The target is the copper chaperone PCu(A)C from Colwelliaceae.

Target sequence: MNIRFFTKTCQKWMSVAFASVLVLLTHIAHADQKVTIENGYIRATIPGTDVSSAYMTISNHSMKNKKLIGASSDISSRIEIHEHQMSDGMMKMRQLDAIEINMHDTVTLQPSGLHLMIFELKEPLSAGDNVALSLHFEGGERLAITLPVESIKRKSEKAHPHNHH

Starting binder: DIEDVIAELEKPDAEYTEDELLDLFIRAGMSEKDARELVNIIFADDTPKGEIFDLINFVRDKNGKKVAAALVTITRDDPKKVIMNPEVLELQ

The predicted pose of the binder on its target:
Amino acid sequence: MNIRFFTKTCQKWMSVAFASVLVLLTHIAHADQKVTIENGYIRATIPGTDVSSAYMTISNHSMKNKKLIGASSDISSRIEIHEHQMSDGMMKMRQLDAIEINMHDTVTLQPSGLHLMIFELKEPLSAGDNVALSLHFEGGERLAITLPVESIKRKSEKAHPHNHH
Amino acid sequence: DIEDVIAELEKPDAEYTEDELLDLFIRAGMSEKDARELVNIIFADDTPKGEIFDLINFVRDKNGKKVAAALVTITRDDPKKVIMNPEVLELQ
């Protein structure tokens, strides 16, 4: 009587423990294998211009260091990586060959920081449009993303009231 | 002079009235029509406090050649003036 109860109880606990471990291993393996993009957008154009910029947060959940070396899109013939530069009291930007995103790191592309410059736009960009980009990593890896076009006007305080999903 | 425009654009936290910003845009090579339209958007009478404008444009010489690109953040905390923070890439 007692041995049968112990073995059945042990089997139930072992099954629960195995399932819990499997669920944990699945989450860990998934997190280790990808780059994710969050909060991405492209600026709408103003009349008479064929240039824009793109912004995003890039998280490297993999076990390998990554380098973003470029981007491409059907909307443009030239996309470049740039950074904000302050030199001798002057606000400039310069082109970079790559952005390094080490394993488990996050890099943010944002105004007054790192960004993609999108030159030679084939058509104007309007707020509410969606633009497909391909991000190019060293070693030939490419990541397809779609970014919304955002208005040139934004609100500084009430833009994010508890609606992060 | 175009070099003077680029140098002005490289200054941080520069303040501009409506007329001063219009003049800068025209000197940077925008048509008067396009420059007026943009300034009217920035200085709209119903503009709320803390409005931020992010835009990108080219600086053009007298022949219309693109000589610089400027990524511009404009902050309006005052009904009569803005703070402008451009970042400039001089083109080859």

All structures and binding outcomes here are computational predictions, and none has been measured.

Round 1 pairs E10Q in the binder's first helix with N57M in strand 2, written from here on as E10->Q and N57->M. The result is a better predicted binder and becomes the working design. Q10 keeps the contact with target M90 and adds packing on K92 and a backbone hydrogen bond with M91. M57 only grazes target I46, which the asparagine rested against. The contacts point to Q10, though this round cannot separate the edits.

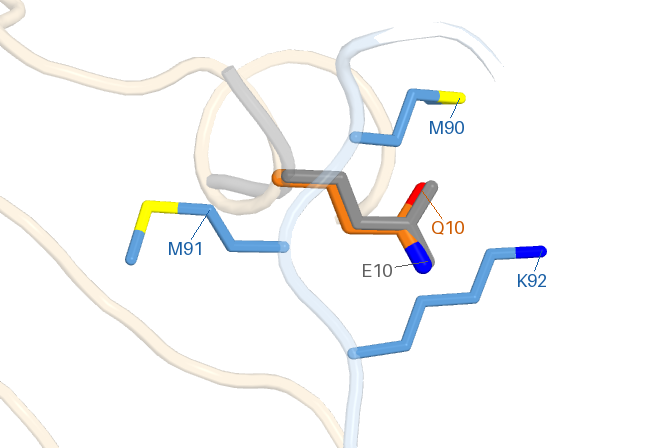
E10->Q beside target M90, M91 and K92, with the old side chain gray, the new one orange and target residues blue. Each close-up shows one of several predicted models, with close polar atoms joined by dashes; only those that persist from model to model count as bonds in the text.

Round 2 tries D34->W in helix 3. Predicted binding is about the same, so D34 stays. Either side chain lies against target P47, and the large ring finds no new partner, while a few contacts elsewhere drop out.

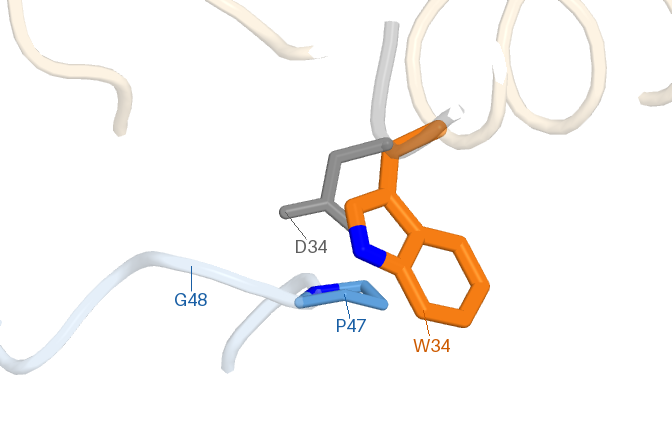
D34->W near target P47 and G48.

In round 3, Q10->M gives a predicted loss. Methionine still touches target M90 but gives up K92 and the backbone bond with M91, and binder P12 also leaves M91. Since glutamate lacked that bond too, glutamine may seat this stretch of backbone better than either. Q10 is kept.

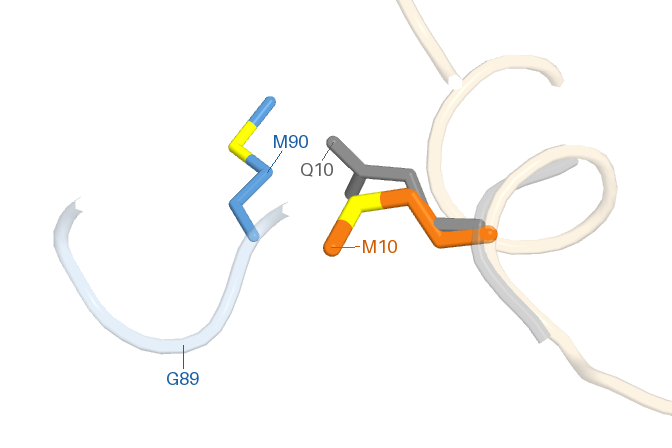
Q10->M by target G89 and M90, with the old binder laid onto the new pose.

Round 4 combines L38->F in helix 3 with L89->F in strand 4. The predicted effect is strongly negative, and both leucines stay. F38 extends from target I46 to P47 and I152, but F89 loses target H82, keeping only M93. The binder shifts and Q10 loses its backbone bond, suggesting that one or both rings are too bulky.

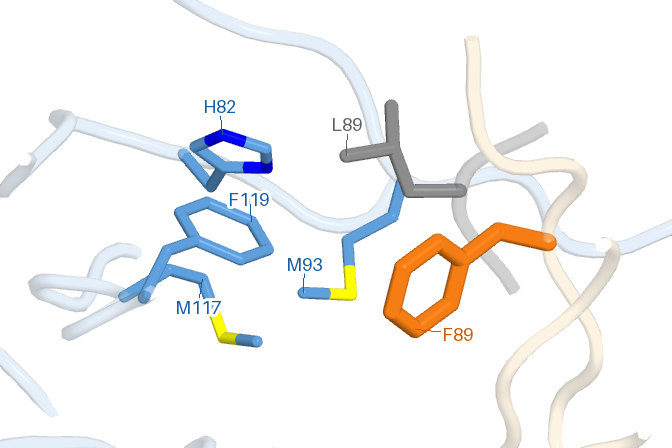
L89->F among target H82, M93, M117 and F119.

Round 5 makes P86->A in strand 4, a predicted gain that joins the working design. Both residues merely brush target M91, so direct contact does not explain it. Elsewhere, binder R60 gains a hydrogen bond to the backbone of target G48, while some other contacts lapse. Removing proline's constraint may let the strand settle more comfortably.

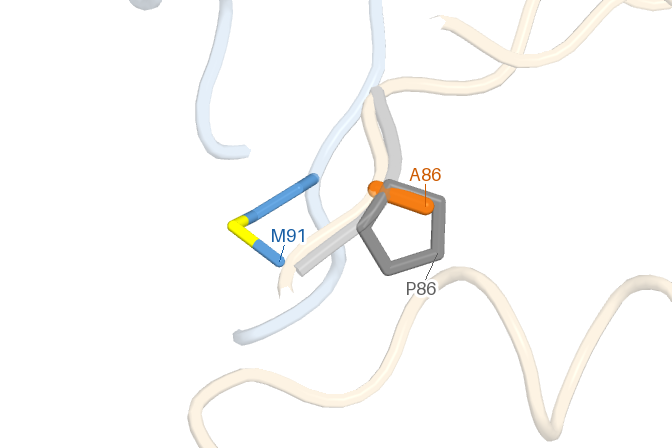
P86->A next to target M91.

With I56->H in strand 2 and L71->Q in strand 3, round 6 yields a poorer predicted binder, which is set aside. H56 retains the isoleucine's contacts, adding target M117 and a hydrogen bond to S53. Q71 trades packing on target M93, H115 and M117 for a hydrogen bond to Y55. The new polar bonds may not repay the lost hydrophobic cover, although either edit could be responsible.

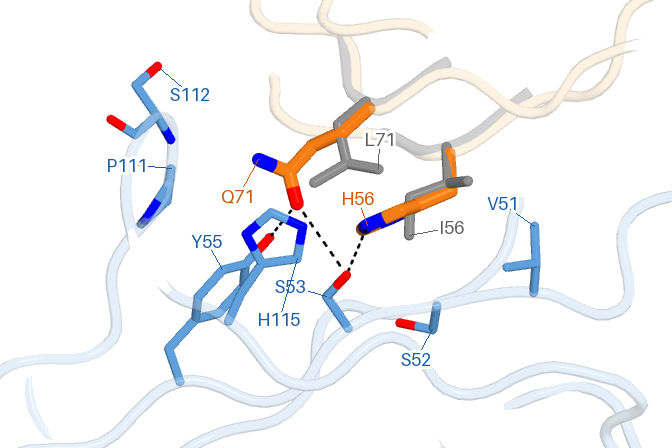
I56->H and L71->Q with target V51, S52, S53, Y55 and H115.

Round 7 edits strand 4 twice, with A86->V and V88->Q. The predicted loss is large, and neither is kept. Binder V88 had paired its backbone with target M91 and M93. Q88 loses those bonds, instead touching target H84 and M93 and hydrogen bonding to H115, while V86 has no stable partner. The binder moves, probably reflecting the broken strand pairing.

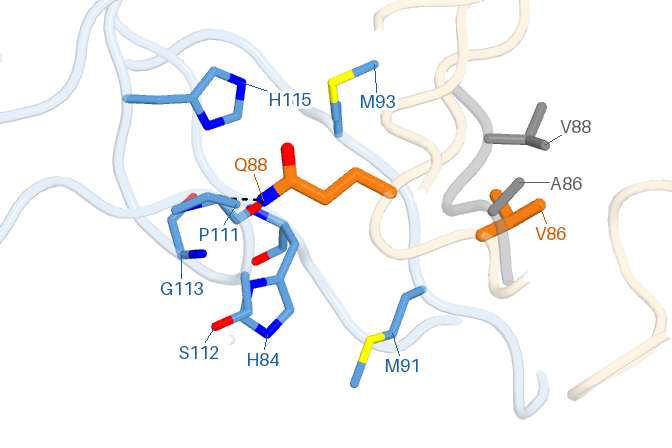
V88->Q and A86->V near target H84, M91, M93 and H115, with the old binder laid onto the new pose.

Round 8 tests L71->W alone and produces a much poorer predicted binder, so L71 remains. Leucine nestles against target M93, H115 and M117, whereas tryptophan only skims them. Binder Q10 and P12 also lose their hold on target M91. The ring seems too large to settle into this patch.

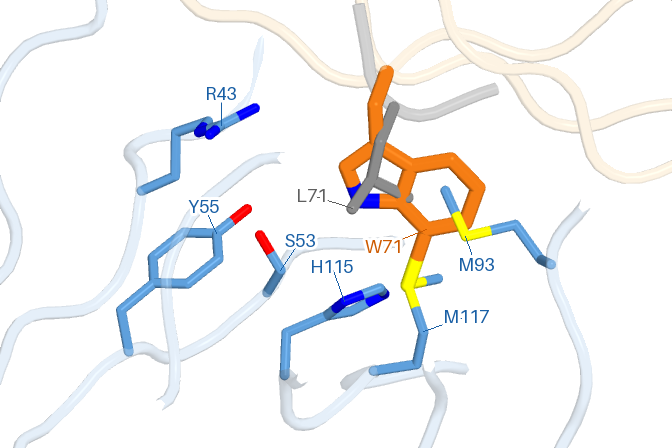
L71->W among target R43, S53, Y55, M93, H115 and M117.

Round 9 brings D54->E and F58->R to strand 2. The predicted effect is sharply negative, and both are dropped. D54 forms salt bridges with target R43 and R154, while the longer E54 keeps only the one to R43. R58 exchanges packing on target T49 and V51 for a salt bridge with D50. The binder is displaced and Q10 loses its contacts, which either edit could cause.

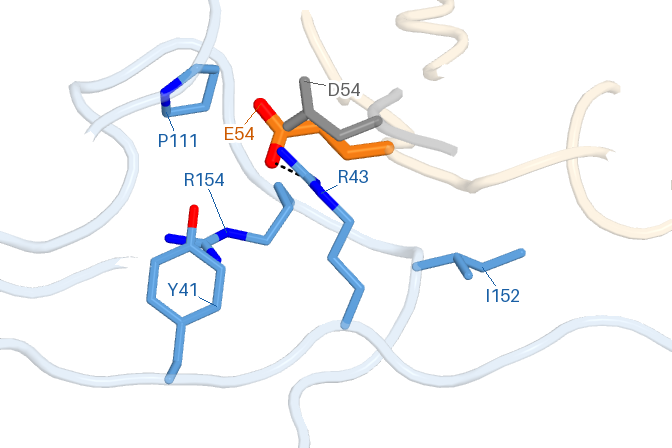
D54->E with target R43, I152 and R154.

For round 10, the edits are F58->Y and, in strand 4, N85->W. They bring a large predicted loss and are not carried forward. Beforehand, F58 lies on target T49 and V51, and N85 on target M91. The variant cannot be placed reliably on the target, so there are no new contacts to interpret.

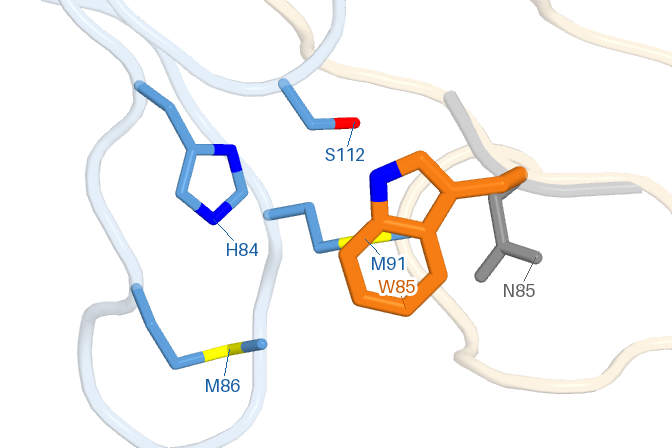
N85->W near target H84, M86, M91 and S112, with the variant laid onto the earlier design's pose.

Round 11 couples L38->I with I56->A. The predicted effect is positive, and both enter the working design. I38 holds target I46 and adds P47. A56 keeps target V51 and S52 but releases R43 and S53. Meanwhile binder F58 reaches target D50 and F119, and binder L71 reaches target S53. A smaller residue at 56 may let its neighbors close in, but neither edit is tested alone.

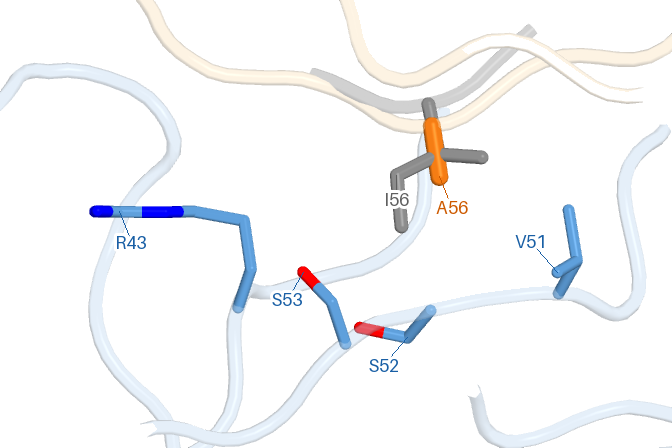
I56->A against target R43, V51, S52 and S53.

Round 12 introduces K11->W in a loop and E87->S in strand 4. The predicted effect is neutral, leaving the working design as it is. W11 touches target M90 just as lysine does. S87 replaces packing on target H84, M91 and K92 with hydrogen bonds to H84 and the K92 backbone, possibly an even trade.

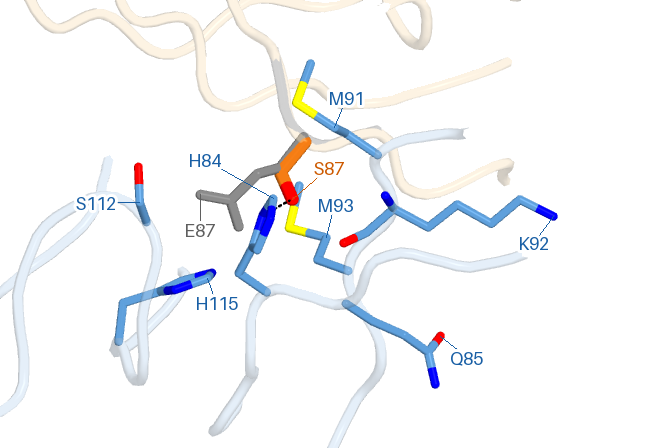
E87->S beside target H84, M91 and K92.

In round 13, E51->D and F58->Y in strand 2 leave predicted binding level and are not adopted. D51 forms a salt bridge with target K153, which E51 hardly reaches. Y58 keeps target V51 and hydrogen bonds to D50, but loses F119. Tyrosine being tolerated here makes N85->W the likelier cause of the loss in round 10, although the background differs.

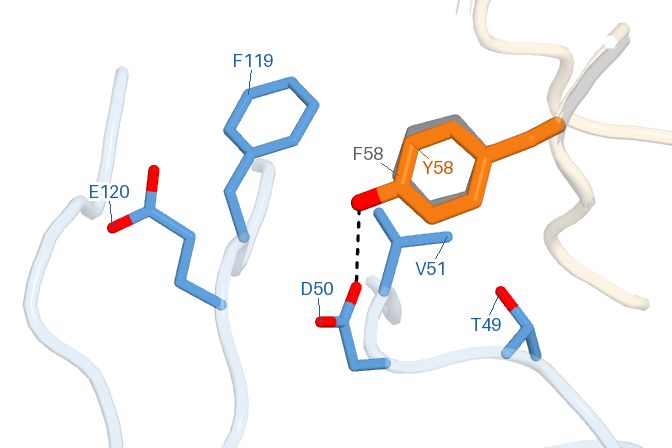
F58->Y with target D50, V51 and F119.

Round 14 applies F53->M and D54->R in strand 2. This is a far poorer predicted binder and is discarded. M53 preserves the phenylalanine's contacts with target I152 and K153. R54 keeps the backbone bond to target I152, but puts a positive charge beside R43 and R154, where aspartate made salt bridges. Repulsion is the most plausible explanation.

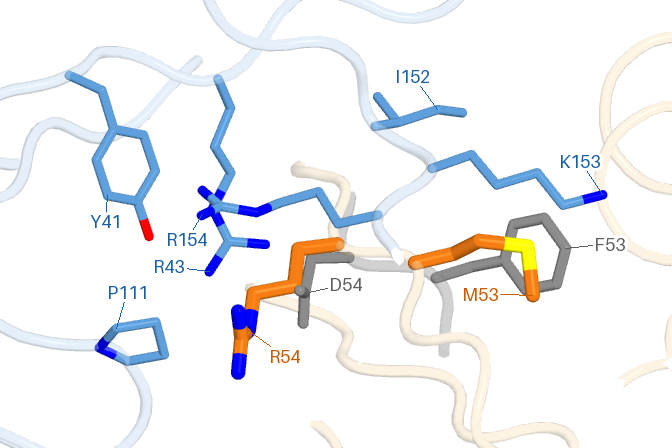
D54->R and F53->M near target R43, I152, K153 and R154.

Round 15 takes I38->Y with E87->M, for a predicted loss, so I38 and E87 stay. Y38 adds target I152, while M87 keeps target H84 but swaps M91 and K92 for M93 and S112. Binder A56 and F58 lose target S52 and F119, respectively. As in round 4, a ring at 38 accompanies a loss, but both times a second edit clouds the cause.

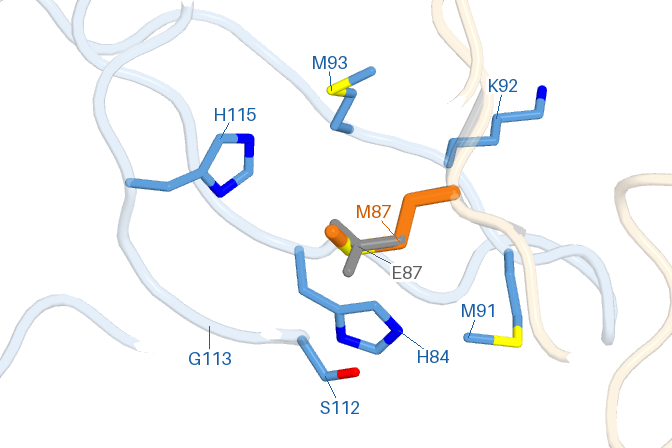
E87->M among target H84, M91, K92, M93 and S112.

Round 16 joins E51->D to L71->V. Predicted binding hardly changes, and the working design stands. D51 again bridges to target K153. V71 gives up target S53 but still covers M93, H115 and M117, which suggests that a smaller aliphatic residue can serve this patch.

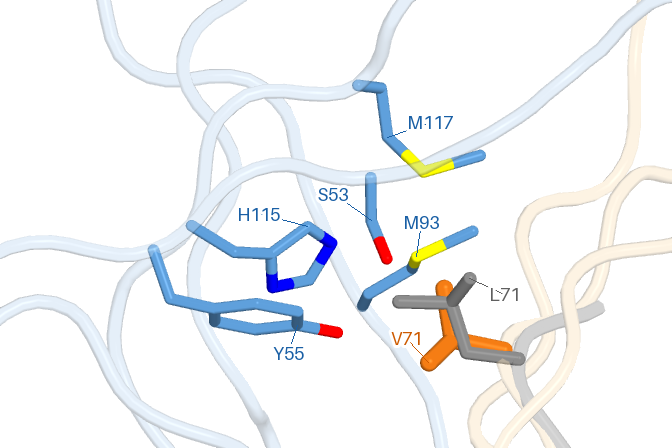
L71->V facing target S53, M93, H115 and M117.

Round 17 tries F58->W, with no clear predicted gain or loss, so F58 is retained. Tryptophan keeps the packing on target V51 and F119 and hydrogen bonds to D50. This site appears to have room for a bigger ring without rewarding it.

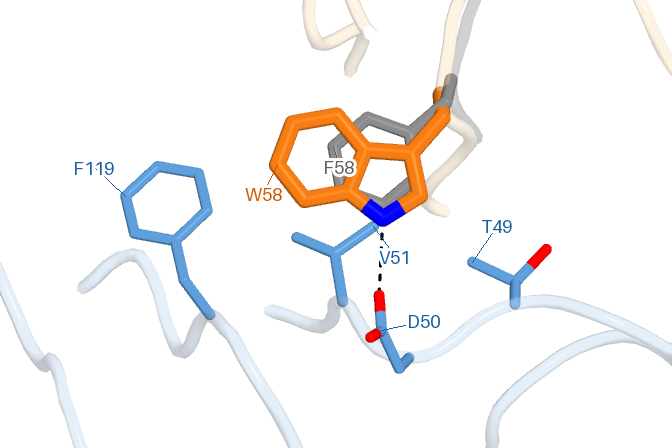
F58->W beside target T49, D50, V51 and F119.

The best design overall is the working design from round 11, carrying E10->Q, L38->I, I56->A, N57->M and P86->A. It is a far better predicted binder than the start.

Its sequence: DIEDVIAELQKPDAEYTEDELLDLFIRAGMSEKDAREIVNIIFADDTPKGEIFDLAMFVRDKNGKKVAAALVTITRDDPKKVIMNAEVLELQ

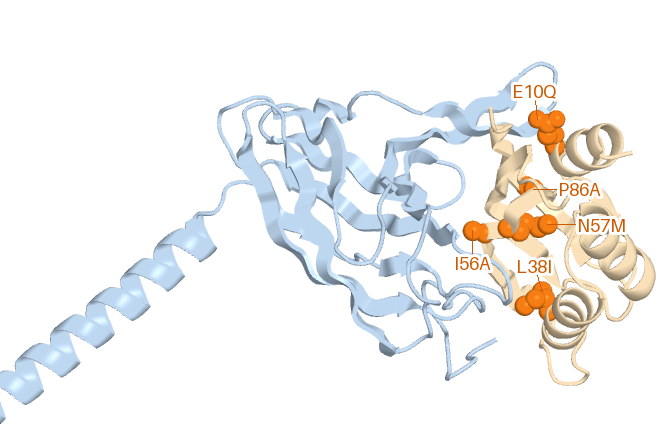
The whole final complex, with the target pale blue, the binder pale orange and side chains that differ from the start as orange spheres.

For this target, the predictions favor a binder that pairs backbones in two places: binder I52 and D54 with target R154 and I152, and binder V88 with target M91 and M93, supported by glutamine at 10. Among binder side chains, they favor aspartate at 54 facing target R43 and R154, leucine or valine at 71 against target M93, H115 and M117, and an aromatic at 58 over target V51. Alanine is preferred to proline at 86, and isoleucine at 38 with alanine at 56 is favored as a pair.

The clearest things to avoid are tryptophan at 71 and methionine at 10. Paired edits also argue against arginine at 54, tryptophan at 85 and changes that undo the backbone pairing at 88, and more tentatively against glutamine at 71 and rings at 38 or 89. Extra bulk at 11 or 34, or an added salt bridge from 51, brings no evident predicted benefit.